Q: What surface does the binder cover on this target, the acyl carrier protein of Malacoplasma iowae?

A: A mostly helical face, where greasy methionine, leucine and isoleucine side chains lie among acidic residues and serines. All structures and outcomes here are predicted, and none rests on binding measurements.

Q: The target sequence is: MNIKNDVIKIIKNELNIDLNEKKMGINFKEFGVDSLEIMELIIKIESEFDLSFPDDELLKLKTVNDLIGLIEQIKK

The starting nanobody is: QVQLVETGGGLVQPGGSLRLSCTASGFTISSRRGTWYRQAPGKQRELVAVILPNGRVINYTDSVRGRFTISRDNTKNMVYLQMNSLKPEDTAVYYCNVQNVNSWGQGTQVTVSS

A model of the two together, with the target as the first chain:
């Protein structure tokens, strides 16, 4: 299982955004994703990965890299 | 038995108000995010608002910001949606859900018509 590739696929499917390495570190706001769209993504990820994000970590998420890191930490 | 029941919908004129209630049974919601969705005829279900366990609101969809307020009462195991200044485009079946619950209620119909 490659978490990074799975997340990129989910983001493409849910938000219709093609990610490259430069976009992985950019704040979601900078490529036009609002906070409610981020929540839709989070809910889909929780379902697909069968996990629950802690609320305090959820509020800190700013980038796709942040999201991937948090998934990896929970799955560890 | 895990169950979510939405109530409070109805027929209202534009500019009117309704308060929706979501009652959870068979489990407690105090540690779970609460959500409201809506589904208009012929459209996909859309997320309307999200509230954290502690009552902090994450956001609202742009079309309802300033008019709708999501809230919760953990002691009653309930989530609410106060809808003010209703518009015809708010017409939909409204559903609540909570974090990691894989069941849906029947929803409650809101119809805004002059």
């Amino acid at each position: 299982m490659n978490i990074k590739n799975d997340v990129i696929k989910i983001i493409k499917n849910e938000l219709n955004i093609d990610l490259n390495e430069k976009k992985m570190g950019i704040n979601f706001k900078e490529f036009g994703v609002d906070s409610l769209e981020i929540m839709e993504l989070i809910i889909k990820i929780e379902s697909e990965f069968d996990l629950s994000f802690p609320d305090d970590e959820l509020l800190k998420l700013k980038t796709v890299n942040d999201l991937i890191g948090l998934i990896e930490q929970i799955k560890k | 038995q895990v169950q979510l029941v939405e109530t409070g919908g109805g027929l209202v004129q534009p500019g009117g108000s309704l308060r929706l209630s979501c009652t959870a049974s068979g489990f407690t919601i105090s540690s779970r995010r609460g959500t409201w969705y809506r589904q208009a005829p012929g459209k996909q279900r859309e997320l309307v608002a999200v509230i954290l366990p502690n009552g902090r609101v994450i956001n609202y969809t742009d079309s309802v910001r300033g008019r709708f307020t999501i809230s919760r009462d953990n002691t009653k195991n309930m989530v609410y949606l106060q809808m003010n200044s209703l518009k015809p485009e708010d017409t939909a079946v409204y559903y609540c859900n909570v974090q990691n619950v894989n069941s849906w209620g029947q929803g409650t119909q809101v119809t805004v018509s002059s």

Numbering each chain sequentially, without an antibody scheme, where does the binder touch?

A: Its CDR1 loop places R33 by the target's M39, L58 and E46. CDR2 runs past S35, L36, M39, D55 and L59, CDR3 reaches E46 and S52, and framework residue L47 rests on L36 and E40. This is the initial working design, the reference that any better variant replaces.

Q: Do the CDR2 substitutions V50M and N59Y bring about stronger predicted binding?

A: No, it weakens. V50 lies against the target's M39, while N59 hydrogen bonds to S35 and touches L36. The larger replacements may crowd this helix, but the variant has no reliable pose, and neither can be blamed alone.

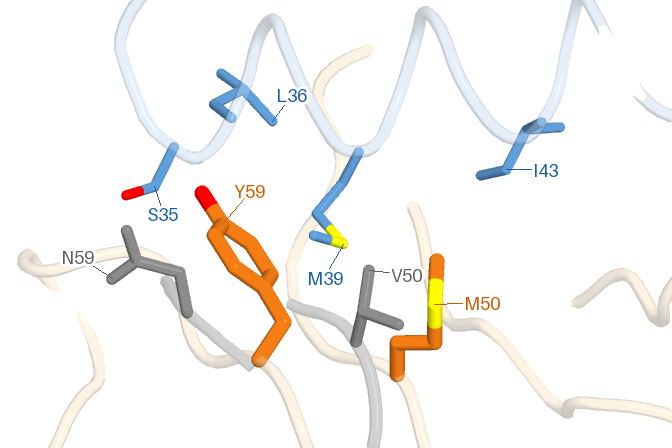
V50M and N59Y near the target's S35, L36 and M39, with old side chains gray, new ones orange and target residues blue. Here and below, any dashes link polar atoms that lie close in one sampled model; the text goes by what most predictions agree on, which may be fewer bonds.

Q: Gain, loss or no change from R33Y in CDR1 with R56T in CDR2?

A: A large predicted gain, and both are carried forward. R33 forms a salt bridge with the target's E46. Y33 hydrogen bonds to it instead, keeps M39 and L58, and adds I43, so a ring with a polar tip plausibly suits this greasy patch with an acidic edge. T56 gives up arginine's contact with L59, while the binder's I58 gains a backbone hydrogen bond to S35. The two substitutions share the credit.

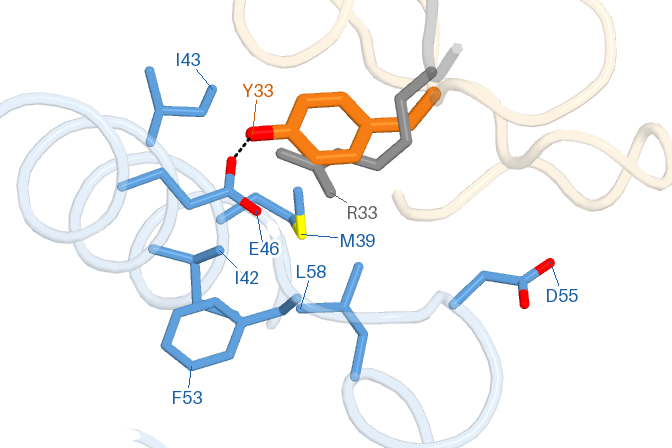
R33Y beside the target's M39, I43, E46 and L58.

Q: Does L52R with I58V, both in CDR2, help or hurt?

A: It hurts badly in the prediction, leaving no dependable pose. L52 leans on the target's L59, and I58 on S35 and M39. Putting a charge against leucine could be costly, as could trimming the cover over M39.

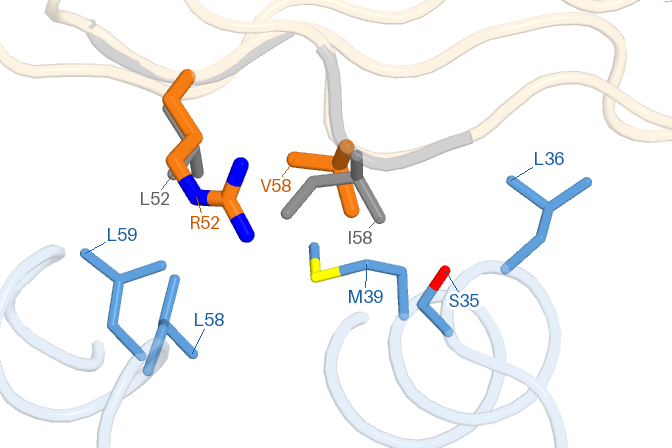
L52R and I58V, overlaid on the earlier pose, near the target's S35, M39 and L59.

Q: Is the binder worse than the working design after I58Y alone?

A: No, it is predicted to bind about the same. Tyrosine keeps the target's S35 and M39 and reaches L59, but the backbone hydrogen bond to S35 disappears. These changes may cancel, and I58 stays.

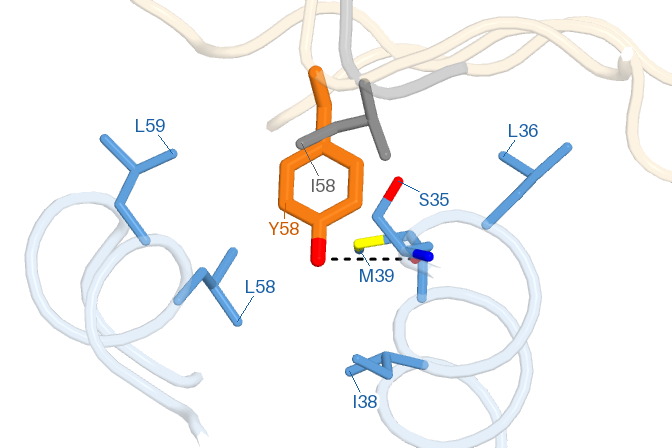
I58Y with the target's S35, M39 and L59.

Q: Does Q99D in CDR3 make the binder stickier?

A: No, it is modelled as far less sticky. Q99 hydrogen bonds to the target's E46 and the backbone of F53. Aspartate is shorter and brings a negative charge toward E46. Either might matter, though no trustworthy pose emerges to show which.

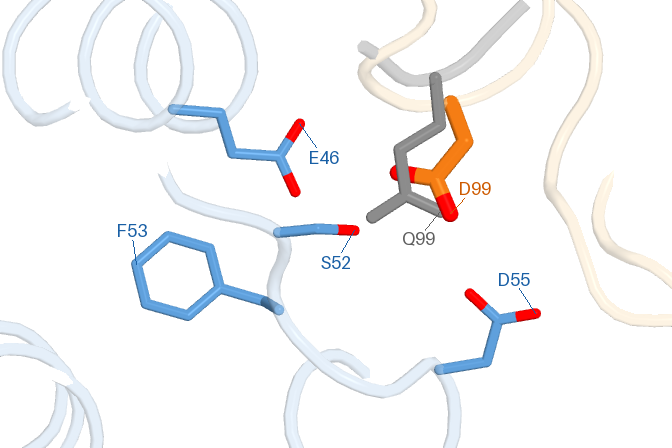
Q99D near the target's E46 and F53.

Q: Do Y33L and L52P strengthen binding?

A: No, predicted binding falls sharply, and the binder has no settled placement. Leucine lacks the ring and hydroxyl that Y33 presents to the target, and proline could distort CDR2 where it meets L59.

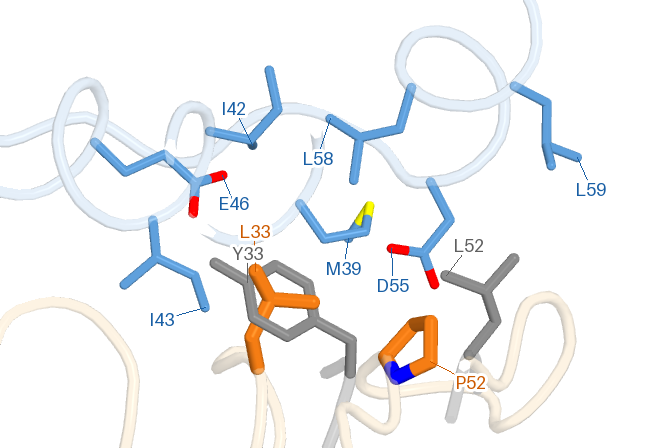
Y33L and L52P by the target's M39, E46 and L59.

Q: Gain, loss or no change from L52F?

A: Essentially no predicted change, so L52 stays. Leucine touches the target's L59, and phenylalanine spreads onto M39, D55 and L58 as well. Touching more surface does not automatically improve a design.

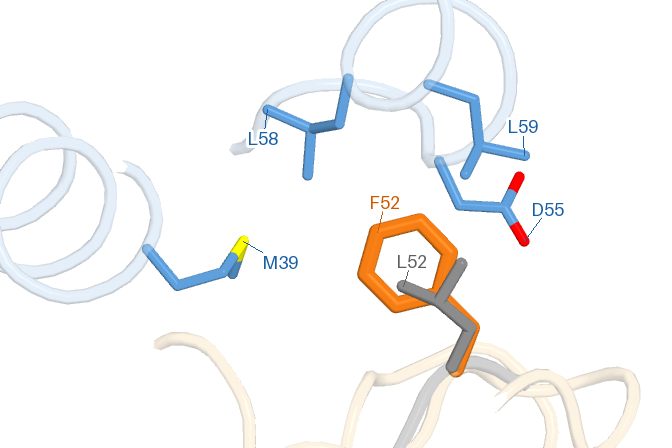
L52F among the target's M39, D55, L58 and L59.

Q: Does Y33W with I58M help or hurt?

A: It hurts greatly in the model, with no credible pose. Tryptophan may be too bulky for Y33's place among the target's M39, I43 and L58. Methionine also puts a more flexible chain against S35 and M39, so the cause is unresolved.

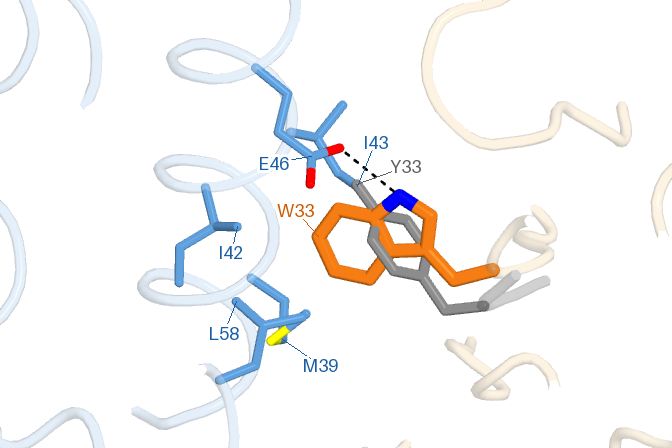
Y33W with the target's M39, I43, E46 and L58.

Q: Is the binder worse after Y33L by itself?

A: Yes, it is expected to bind far worse, again without a reliable pose. Being hydrophobic is apparently not enough here. Leucine probably cannot span the target's surface from M39 and L58 to I43 and E46 as tyrosine does.

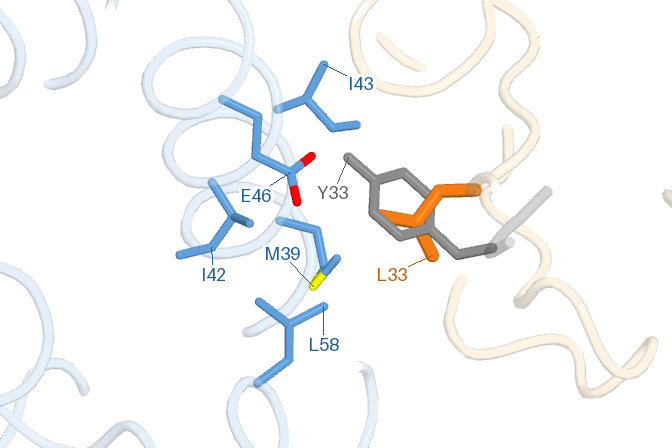
Y33L beside the target's M39, I43, E46 and L58.

Q: Does Q99E make it stickier?

A: No, it is predicted to be about equally sticky, and Q99 remains. Glutamate still lies against the target's E46, despite their like charges and the loss of glutamine's hydrogen bonds. Set beside Q99D, this suggests that length matters more than charge here.

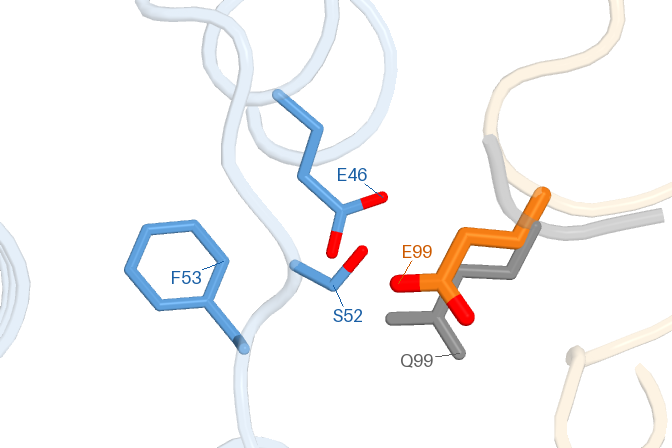
Q99E near the target's E46 and F53.

Q: Does P53S in CDR2 bring stronger binding?

A: Yes, stronger binding is predicted, and S53 joins the working design. Proline only rests against the target's D55. Serine offers a hydroxyl and the backbone NH that proline lacks, and both side chain and backbone now hydrogen bond to D55, which likely explains the gain. The binder's L52 also picks up D55, and V50 reaches L36.

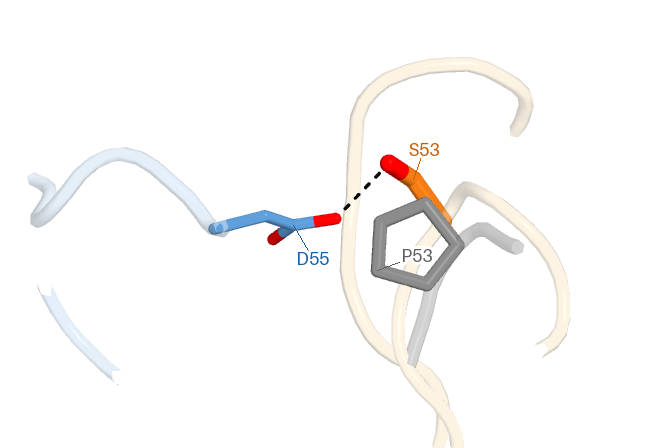
P53S next to the target's D55.

Q: Gain, loss or no change from Y33N?

A: A large computed loss, with no convincing pose. Asparagine can form hydrogen bonds, but seems too short and polar to replace a ring lying across the target's M39, I43 and L58.

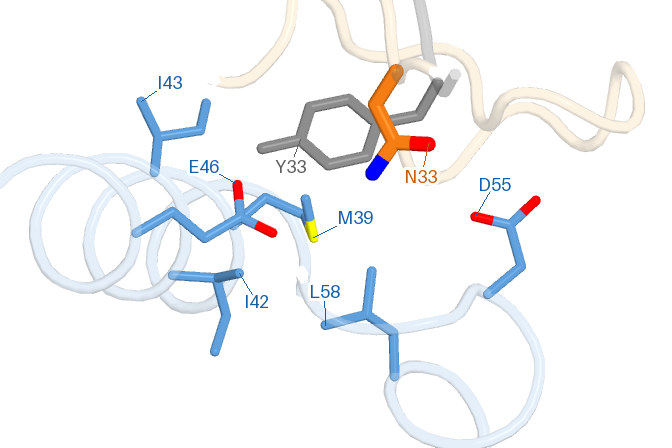
Y33N with the target's M39, I43, E46 and L58.

Q: Does N59D in CDR2 help or hurt?

A: It helps in the prediction, and D59 is kept. Aspartate sits against the target's S35 and L36 but loses asparagine's hydrogen bond to S35, and the binder's V50 lets go of L36. These contacts do not explain the improvement.

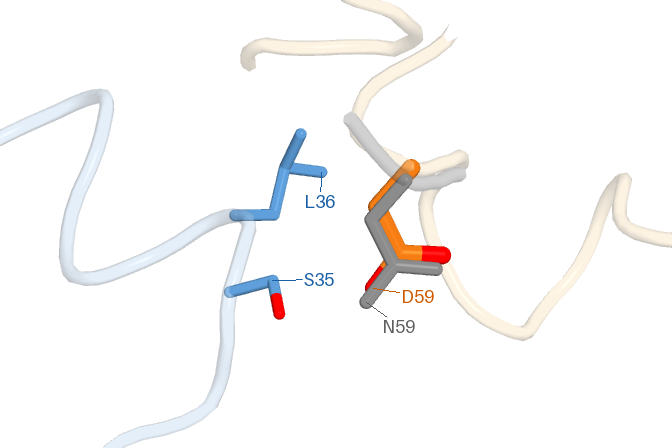
N59D by the target's S35 and L36.

Q: Is the binder worse after V50N?

A: Yes, it is predicted to bind worse. Both side chains touch the target's M39, but a polar amide is presumably a poorer partner for methionine than valine's small hydrocarbon group.

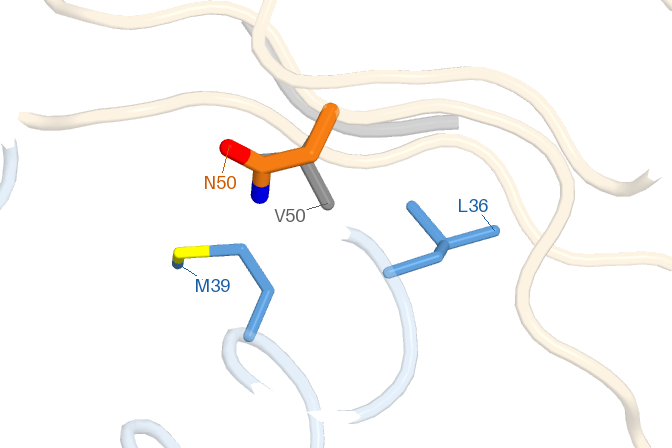
V50N near the target's L36 and M39.

Q: Do Y33S and, in CDR3, N100I make it stickier?

A: No, far less sticky in the model, which finds no firm pose. Serine removes the ring at 33, and isoleucine's side chain cannot reproduce N100's hydrogen bonds to the target's S52 and the backbone of L51. Their separate costs are unknown.

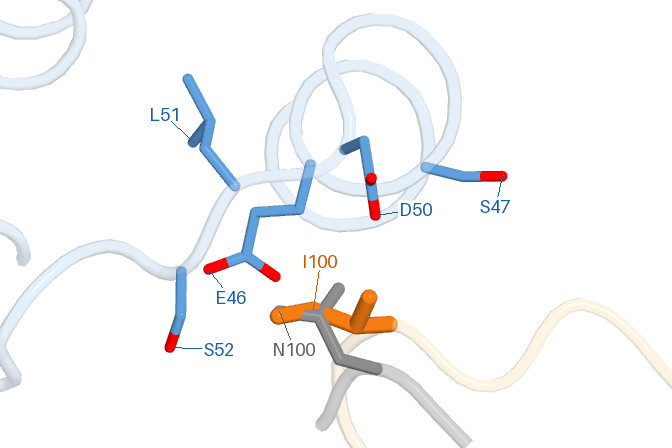
N100I beside the target's E46, L51 and S52.

Q: With S53 and D59 now in place, does L52F strengthen binding?

A: No, predicted binding weakens. Phenylalanine keeps leucine's contacts with the target's D55 and L59 and adds L58, which leaves the loss unexplained. A substitution that is neutral in one design can be costly in another.

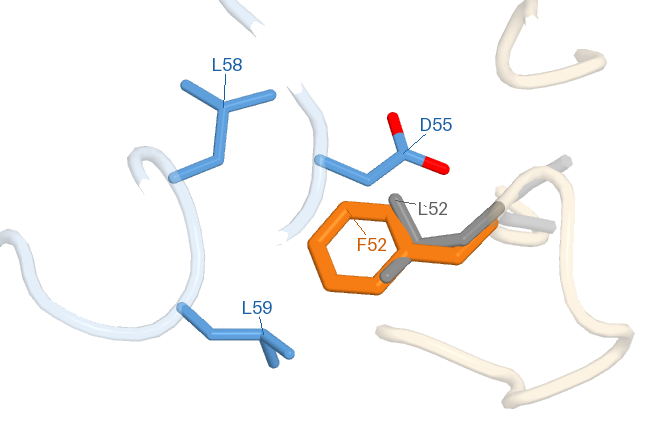
L52F with the target's D55, L58 and L59.

Q: Gain, loss or no change from S53A with Q99S?

A: A large predicted loss. Alanine keeps the backbone hydrogen bond to the target's D55 but lacks serine's side-chain bond. S99 only grazes E46 and loses glutamine's bonds to E46 and F53. That fits a need for length at 99, although either substitution could contribute.

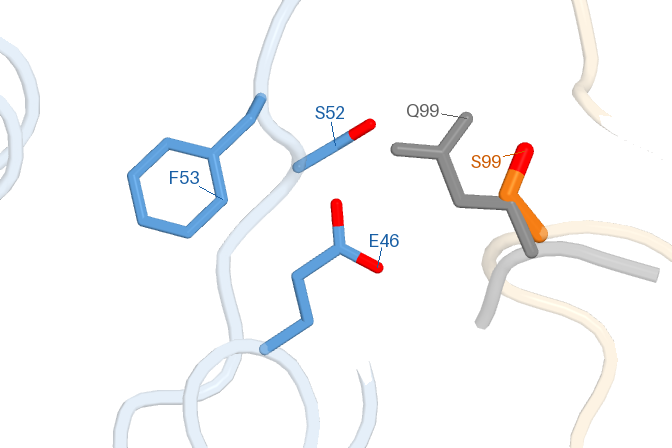
Q99S near the target's E46, S52 and F53.

Q: Does Y33F with N54Y in CDR2 help or hurt?

A: Neither, by prediction, so the pair is not adopted. F33 retains tyrosine's packing on the target's M39, I43, E46 and L58 without the hydrogen bond to E46. N54 hardly reaches D55, whereas Y54 bonds to it through the backbone. The ring at 33 may matter more than the hydroxyl, unless position 54 is compensating.

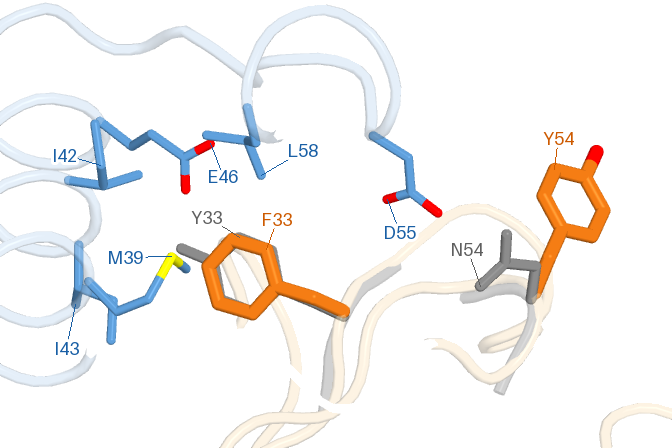
Y33F and N54Y with the target's M39, I43, E46, D55 and L58.

Q: Is the binder worse after S53M?

A: Yes, it is expected to bind worse. Methionine keeps the backbone bond to the target's D55, and the binder's N54 adds its own, but greasy packing replaces serine's hydroxyl bond. The carboxylate seems to prefer a polar partner.

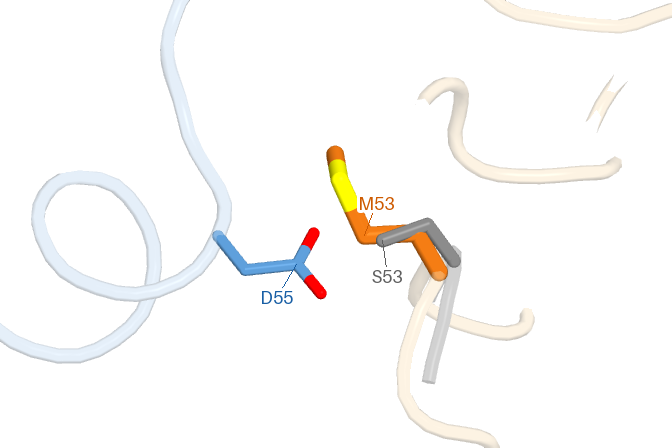
S53M next to the target's D55.

Q: Which design is best overall?

A: The one from the N59D step, carrying R33Y, P53S, R56T and N59D. It is predicted to bind far better than the start, with moderate confidence in the modelled interface.

Its sequence is: QVQLVETGGGLVQPGGSLRLSCTASGFTISSRYGTWYRQAPGKQRELVAVILSNGTVIDYTDSVRGRFTISRDNTKNMVYLQMNSLKPEDTAVYYCNVQNVNSWGQGTQVTVSS

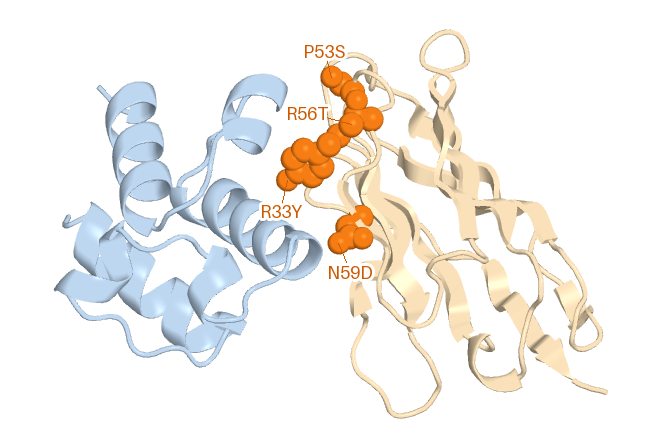
The final complex, with the target pale blue, the binder pale orange and side chains that differ from the start as orange spheres.

Q: What does this target want from a binder?

A: The predictions favor a tyrosine-sized aromatic ring at binder position 33, lying across the target's M39, I43 and L58 and reaching E46. Around it they favor moderate-sized hydrophobic side chains: V50 and I58 on M39, and L52 on L59. The rim takes polar partners, with serine at 53 for D55 and a side chain of glutamine's length at 99 for E46. Aspartate at 59 is preferred for unclear reasons. L47 and N100 also contribute contacts, though neither is varied alone.

The predictions argue against leucine or small polar residues at 33, a short side chain at 99, asparagine at 50, and proline or methionine at 53. Larger rings at 52 or 58 touch more of the target but bring no predicted benefit.